The starting design was a 91-residue helical minibinder that rested its second and third helices against a target sequence from the CTP synthetase of Halobacteriales.

Target sequence: MTMAVVAGPDEDGLGDALEVGGATVNRAGGTAARPQLEEAGIVDADLFVLTDARLATSIPVAKDLNPDVRVVVYARDTVPEFARGQAGHIVDPRLLDAETVAEELL

Starting design: SIEKKEKAVEKLLKEVIEFAEKYGDDEVKEYFKFILEQLKNLDKDEEPFKDFIENILDYLAILIKKNGEDEEVSNAYKEYKDEFYFILEAN

Here is the predicted structure of the unmutated complex.
Amino acid sequence: MTMAVVAGPDEDGLGDALEVGGATVNRAGGTAARPQLEEAGIVDADLFVLTDARLATSIPVAKDLNPDVRVVVYARDTVPEFARGQAGHIVDPRLLDAETVAEELL
Amino acid sequence: SIEKKEKAVEKLLKEVIEFAEKYGDDEVKEYFKFILEQLKNLDKDEEPFKDFIENILDYLAILIKKNGEDEEVSNAYKEYKDEFYFILEAN
Repeated sequence: MTMAVVAGPDEDGLGDALEVGGATVNRAGGTAARPQLEEAGIVDADLFVLTDARLATSIPVAKDLNPDVRVVVYARDTVPEFARGQAGHIVDPRLLDAETVAEELL
Repeated sequence: SIEKKEKAVEKLLKEVIEFAEKYGDDEVKEYFKFILEQLKNLDKDEEPFKDFIENILDYLAILIKKNGEDEEVSNAYKEYKDEFYFILEAN
């Protein structure tokens, strides 16, 4: 069973779509710093989903805690340059809806 | 005071950016530029400030580990990490 950690609001629905598709979704609170990522289970996660580009500092931490985690940015704002090389997928919610993206990730 | 600590953090962030630029590590340079921008909007309370510095310390720890075979670079990041830590602990 796929487990995903979501950082940021889920207003565009990727977290919900992943749950509908059968994944377990845990949500990292606050700034999604190391403690919040650990509490959400990032160490054992298959997916790390970022929905707010301002939380991008969580990406290096997530990869440190789980080098194999698949990083997906599903956010409307531009991803900072430092994070682009660490994300496996960068998707604009206005171009691909959550259901389509979830099907590709699962 | 928080204002005094914030000015010290701003100065130190600029020093790390200059180091990353001289070393040629664009990813690190862009990370700290992003952090510098976030500092401008940071809530001026003790807990948000502490959390902000702890995130910087965490990233520097990652950089030290990634640069372990380059003693000059890893030692520079260790020194920066110590400076940020001292700012956090100052009263």

All structures and binding outcomes here were computed, so experiments might show something different.

On the binder's second helix, Phe34 nestled among the target's Arg54, Thr57, Pro80 and Phe82, and Tyr31 lay against target Thr57 and Phe82. Around these rings, binder Glu27 touched target Phe82 and hydrogen-bonded to Gln86, binder Glu30 leaned on target Glu81, and binder Gln38 hydrogen-bonded to the backbone of target Arg54.

On the third helix, Tyr59 met the target's Pro60, and Ile62 met its Val61 and Asp64. Salt bridges flanked this patch, joining binder Asp58 to target Arg34 and binder Lys65 to target Asp64. Each round made one or more swaps in the parent, meaning the best design up to that point.

Round 1 combined F34V, D58F and K65F, which seemed to leave predicted affinity far lower. The variant had no dependable bound position. It had lost the ring at position 34 and the charges needed for the salt bridges, and any of those losses could have been responsible.

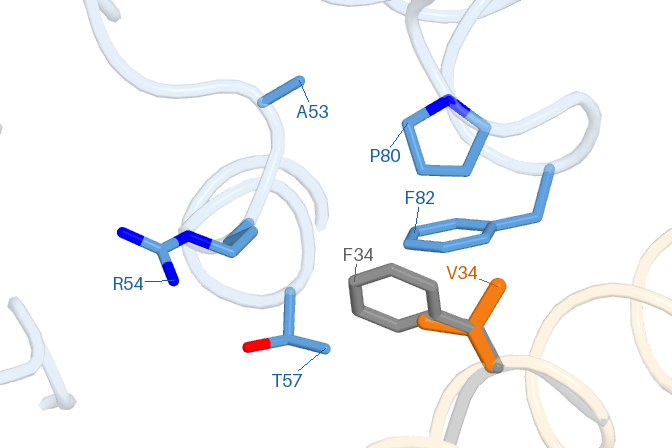
F34V, with the variant laid onto the earlier design's pose, showing the old side chain in gray, the new in orange, and target residues including Arg54, Thr57, Pro80 and Phe82 in blue. The close-ups each come from a single predicted structure, whose polar contacts are dashed; some don't hold up in repeat predictions, and the text doesn't count them.

Round 2 tried E30A, I35L and D58Y, and our model estimated that they greatly diminished binding. It could not place the binder with confidence. In the parent, Glu30 had touched target Glu81, Ile35 had grazed target Thr57, and Asp58 had paired with target Arg34. Tyrosine could not supply that charge, though its effect was not isolated.

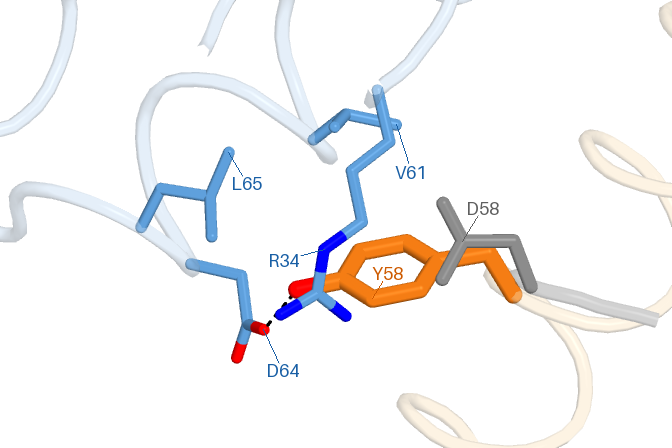
D58Y beside target Arg34, Val61, Asp64 and Leu65.

In round 3, the D58I variant was predicted to be a far worse binder than the parent. This swap alone left the docking uncertain. Isoleucine, branched and nonpolar, offered nothing to the positive charge of target Arg34, which suggested that the aspartate's salt bridge helped anchor the complex.

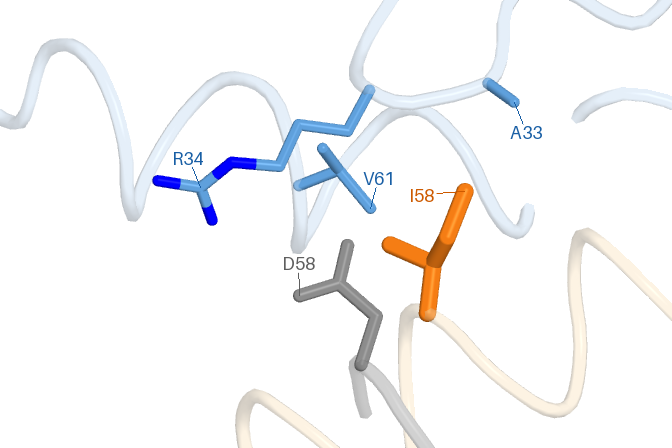
D58I with target Ala33, Arg34 and Val61.

Round 4 brought E30S. Relative to the parent, computed affinity was raised substantially. Glu30 had lain against target Glu81, acid beside acid, whereas Ser30 hydrogen-bonded to the backbone of target Glu81 and Phe82 and fitted against Phe82. The short, neutral side chain probably relieved repulsion while putting a hydroxyl within reach of the main chain. Binder Glu27 lost its hydrogen bond to target Gln86, apparently an affordable price. This variant became the parent.

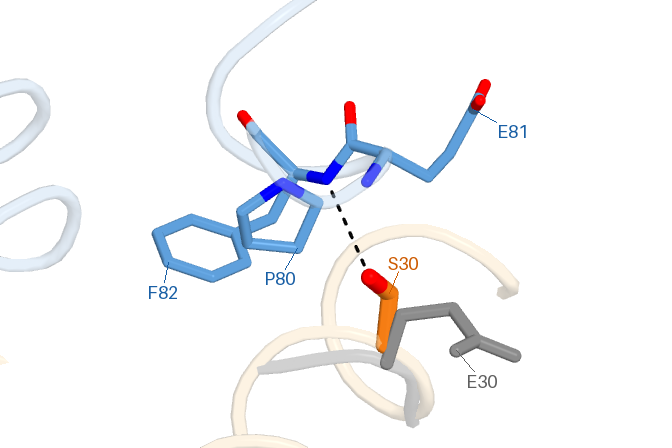
E30S with target Pro80, Glu81 and Phe82.

Where Y31D, D58N and Y59F were made, in round 5, predicted affinity dropped steeply. No reliable complex emerged. A charge replaced the ring that had covered target Thr57 and Phe82, the partner of target Arg34 became neutral, and the ring on target Pro60 lost its hydroxyl. Their separate costs could not be told apart.

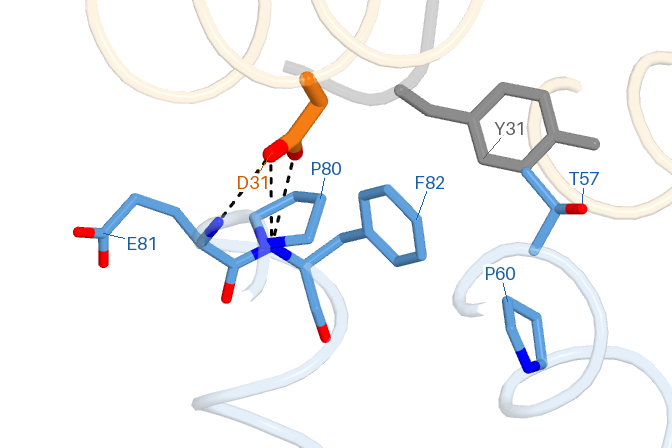
Y31D near target Thr57, Pro60 and Phe82.

When round 6 put E27D, F34E and P48E into the binder, expected affinity fell sharply. Asp27 still touched target Phe82 but sat near the like charge of Glu81. Glu34 kept the ring's contacts with target Thr57, Pro80 and Phe82 but lost Arg54, and Glu48 brushed target Thr31, where proline had made no lasting contact. Binder Ile35, Gln38 and Asn55 all gained interactions with target Thr57. Repulsion and the cost of burying a carboxylate may have outweighed them.

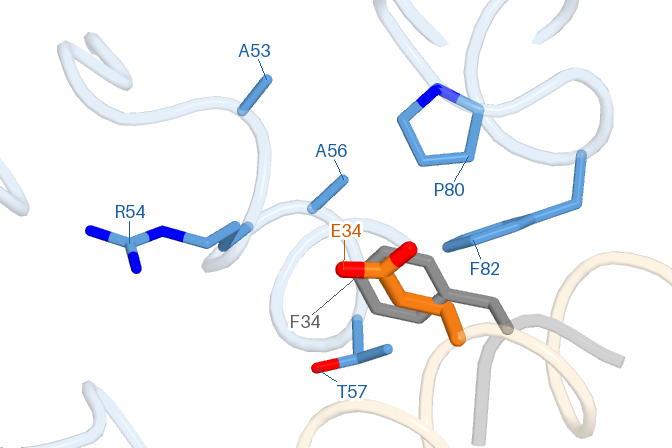
F34E among target Arg54, Thr57, Pro80 and Phe82.

The swap in round 7, Q38H, appeared to leave modelled affinity lower. Histidine rested against target Arg54 but did not reproduce glutamine's hydrogen bond to that residue's backbone. A flexible amide could presumably find the required distance and angle more easily than a rigid ring.

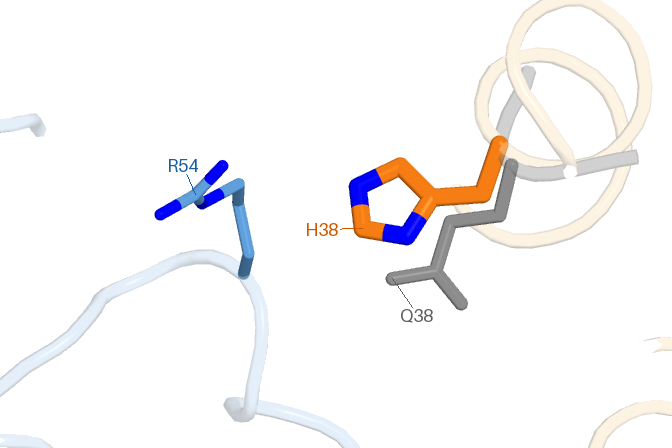
Q38H beside target Arg54.

For round 8, our model estimated that E27N, F34Y and D58W together weakened binding severely. It found no convincing arrangement of the chains. The swaps neutralized a neighbor of target Phe82, added a hydroxyl to the ring beside target Pro80, and set a bulky indole opposite target Arg34. Losing Asp58 was a plausible cause, given round 3, but the others could have contributed.

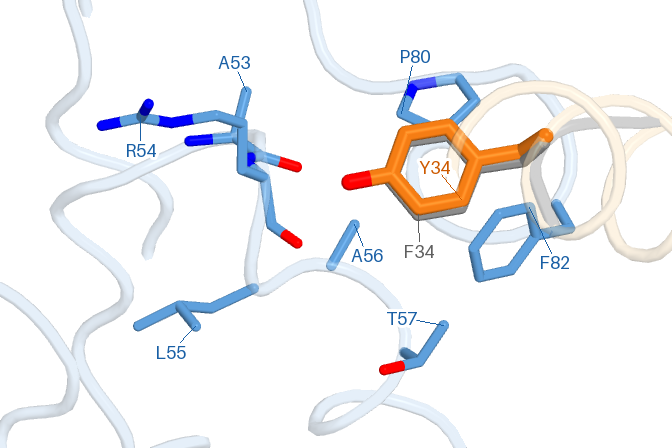
F34Y, with the variant laid onto the earlier design's pose, among target Arg54, Thr57, Pro80 and Phe82.

Against this target, the D58E variant of round 9 was computed to be a much worse binder than the parent. Glutamate retained both the packing and the salt bridge with target Arg34, so the contacts did not explain the result. Perhaps its extra methylene made the same pairing more strained, in which case the site depended on length as well as charge.

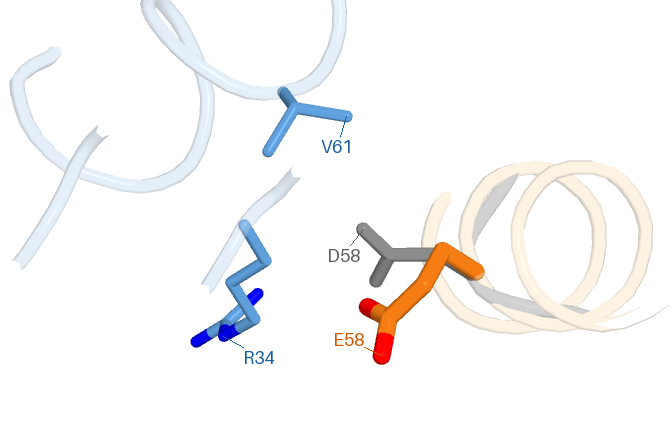
D58E with target Arg34 and Val61.

Round 10 introduced D25Q, D51E and D82N. Compared with the parent, predicted affinity was raised. These binder positions lay in a loop, the third helix and the fourth helix, respectively, and none held a stable contact with the target before or after. Shedding negative charge might have suited this acidic target, but the contacts offered no explanation and no swap was tested alone. All three were carried forward with E30S as the new parent.

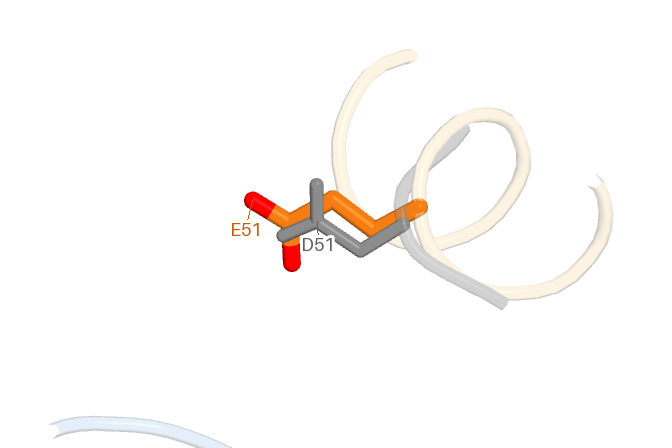
D51E, with no target residue near enough to be drawn.

With Y31W made in round 11, the binder's modelled affinity slid a long way. Tryptophan touched target Thr57 and Phe82 as tyrosine had, and binder Ile35 settled against Thr57 too. However, binder Ser30 lost its hydrogen bond to the backbone of target Glu81, and Asp58 lost its salt bridge to target Arg34. The larger ring may have shifted the binder enough to disturb polar contacts on both helices.

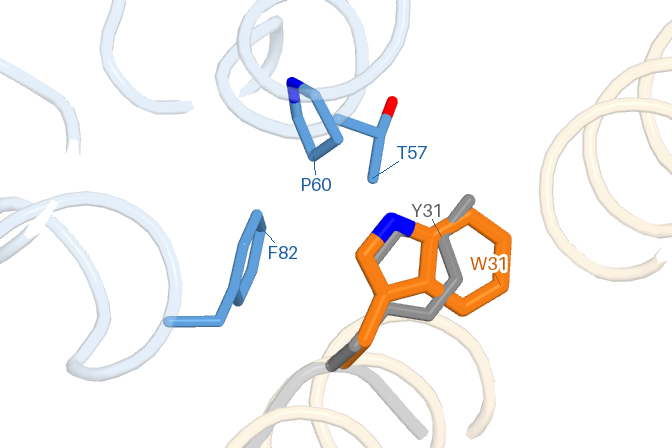
Y31W with target Thr57, Pro60 and Phe82.

When D58N went into the binder by itself in round 12, predicted affinity fell heavily. Asparagine made a hydrogen bond to target Arg34 in place of the salt bridge, and binder Glu51 gained packing and a hydrogen bond with target Thr31. Asparagine had kept roughly the size of aspartate without its charge, while glutamate had kept the charge at a greater length. Together they implied that position 58 needed both properties.

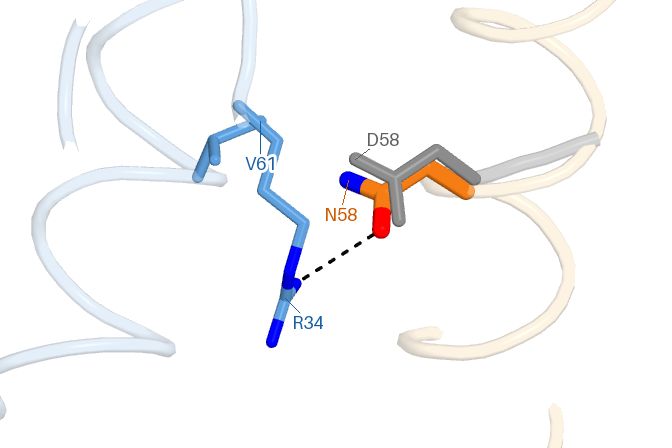
D58N beside target Arg34 and Val61.

In round 13, it seemed that N55F left computed affinity lower. Asn55 had only skimmed target Thr31 and Ala33, whereas phenylalanine pressed against them and Thr57. Binder Glu51 also engaged target Thr31, and Ile62 traded target Val61 for Pro60. Meanwhile, Ser30 lost its bond to the backbone of target Glu81, and Asp58 lost its packing against target Arg34, though the salt bridge remained. The added bulk probably bought new contacts at the expense of better ones.

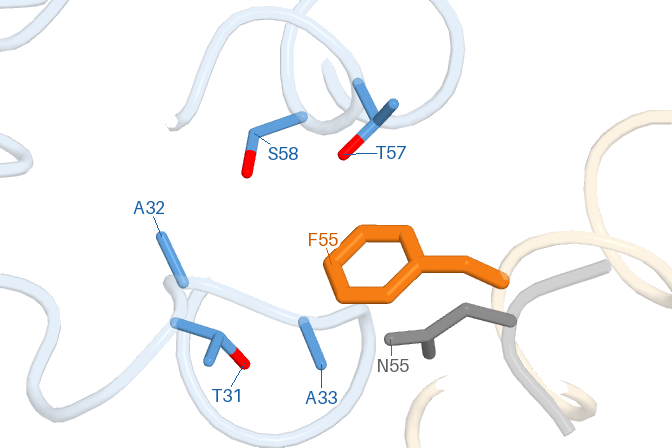
N55F near target Thr31, Ala33 and Thr57.

Round 14 joined E27D, Y31W and F52W, which by our model's estimate greatly reduced binding. The binder's placement was too uncertain to read contacts from. Tryptophan at position 31, facing target Thr57 and Phe82, had already been costly alone and was a likely contributor. The effects of shortening Glu27 beside target Phe82 and enlarging Phe52, which had no persistent target contact, remained unresolved.

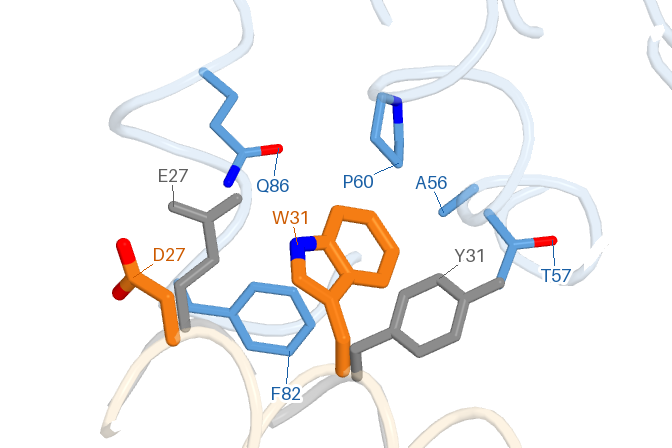
Y31W and E27D with target Thr57, Pro60, Phe82 and Gln86.

The round 15 variant, carrying E27D, Y31F and N55T, was predicted to be a worse binder than the parent. Asp27 stayed against target Phe82, Phe31 kept tyrosine's contacts with target Thr57 and Phe82, and Thr55 met target Thr57 instead of grazing Thr31 and Ala33. Binder Ile62 lost touch with target Val61. That loss of nonpolar packing may have mattered, but it could not be assigned to any one swap.

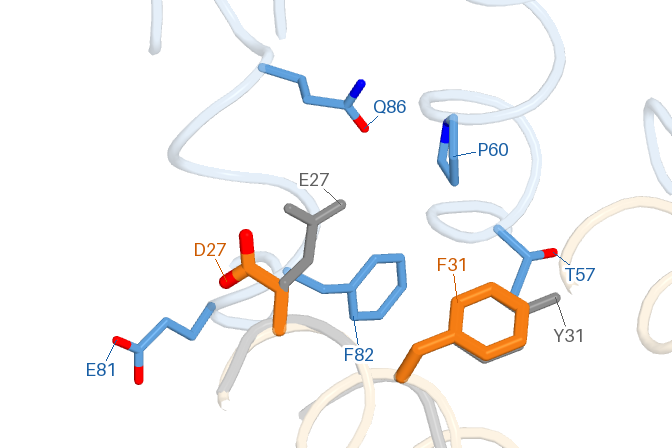
Y31F and E27D with target Thr57, Glu81, Phe82 and Gln86.

Where round 16 made F34Q, D43K and K65R, expected affinity plunged. The model gave no trustworthy bound structure. Glutamine put a polar amide where the ring had met target Pro80 and Phe82, which seemed the likeliest difficulty. Still, D43K reversed a charge in a binder loop outside the interface, and K65R reshaped the partner of target Asp64, so neither could be excluded.

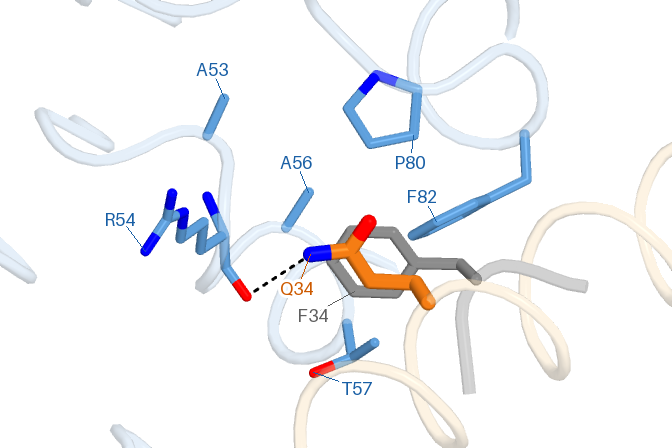
F34Q among target Arg54, Thr57, Pro80 and Phe82.

When round 17 put D58S, Y59H and I62V into the third helix, predicted affinity fell far below the parent's. The binder found no well-defined seat. Serine removed the charge facing target Arg34, histidine offered target Pro60 a smaller, more polar ring, and valine shortened the reach toward target Val61 and Asp64. This helix plausibly lost both its anchor and some of its packing.

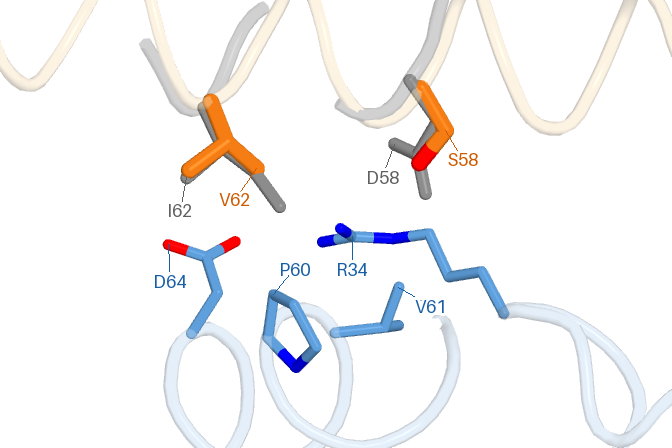
I62V and D58S with target Arg34, Pro60, Val61 and Asp64.

Round 18 made E27R, D58N and K65E, and these appeared to leave modelled affinity much lower. How the chains met could not be predicted reliably. Arginine reversed the charge beside target Phe82, while the other swaps removed the pairing with target Arg34 and set an acid opposite target Asp64. D58N alone had caused a large predicted loss, so this round said little about either reversal.

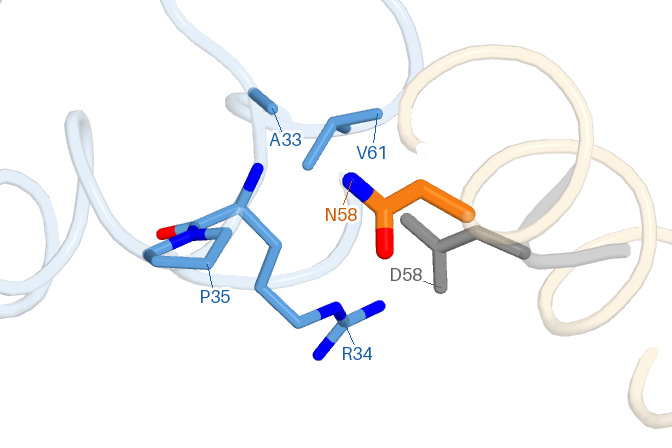
D58N with target Ala33, Arg34, Pro35 and Val61.

In round 19, our model estimated that F34V alone diminished binding greatly. Valine still touched target Thr57, Pro80 and Phe82 but no longer reached Arg54. Binder Ile35 gained packing and Gln38 a hydrogen bond with target Thr57, as they had in round 6. Since valine was also nonpolar, the result suggested that this site needed the reach and broad face of the phenyl ring as well as its hydrophobicity.

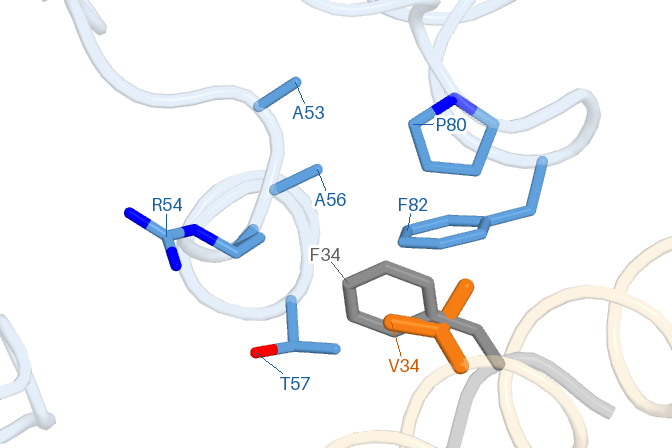
F34V among target Arg54, Thr57, Pro80 and Phe82.

The best design overall came from round 10 and carried D25Q, E30S, D51E and D82N. It was predicted to bind far better than the starting design, with a confidently modelled interface.

Final design: SIEKKEKAVEKLLKEVIEFAEKYGQDEVKSYFKFILEQLKNLDKDEEPFKEFIENILDYLAILIKKNGEDEEVSNAYKEYKNEFYFILEAN

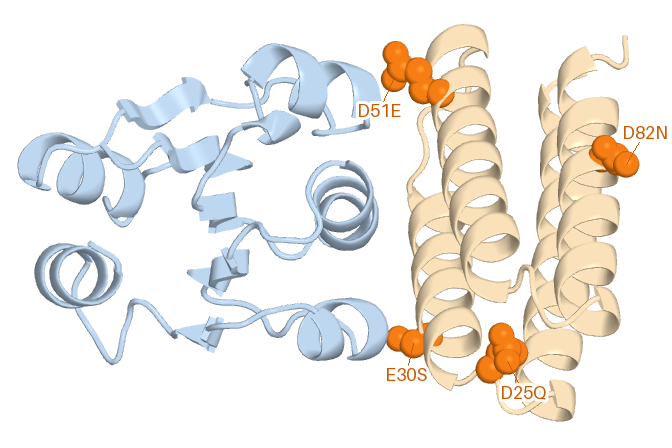
The whole final complex, with the target in pale blue, the binder in pale orange, and side chains that differ from the start as orange spheres.

On the binder's second helix, the predictions favored a small hydrogen-bonding residue at position 30, where serine reached the backbone of target Glu81 and Phe82. They favored phenylalanine at 34, spanning target Arg54, Thr57, Pro80 and Phe82, along with tyrosine over the bulkier tryptophan at 31 and glutamine at 38 to bond with the backbone of target Arg54.

On the third helix, the clearest preference was aspartate at 58 opposite target Arg34, since longer, neutral and nonpolar replacements each fared much worse. The best design also kept Tyr59 and Ile62 over target Pro60 and Val61, Lys65 paired with target Asp64, and, on the second helix, Glu27 against target Phe82. None of these was changed alone, so their requirements were less certain. Fewer acids away from the interface may also have helped.

The predictions argued against an acid next to target Glu81, a smaller or polar residue at binder position 34, and extra bulk at binder positions 31 and 55. Several variants gained contacts yet lost predicted affinity, so the results favored preserving the aromatic fit, the backbone hydrogen bonds and the Asp58 salt bridge over simply touching more of the target.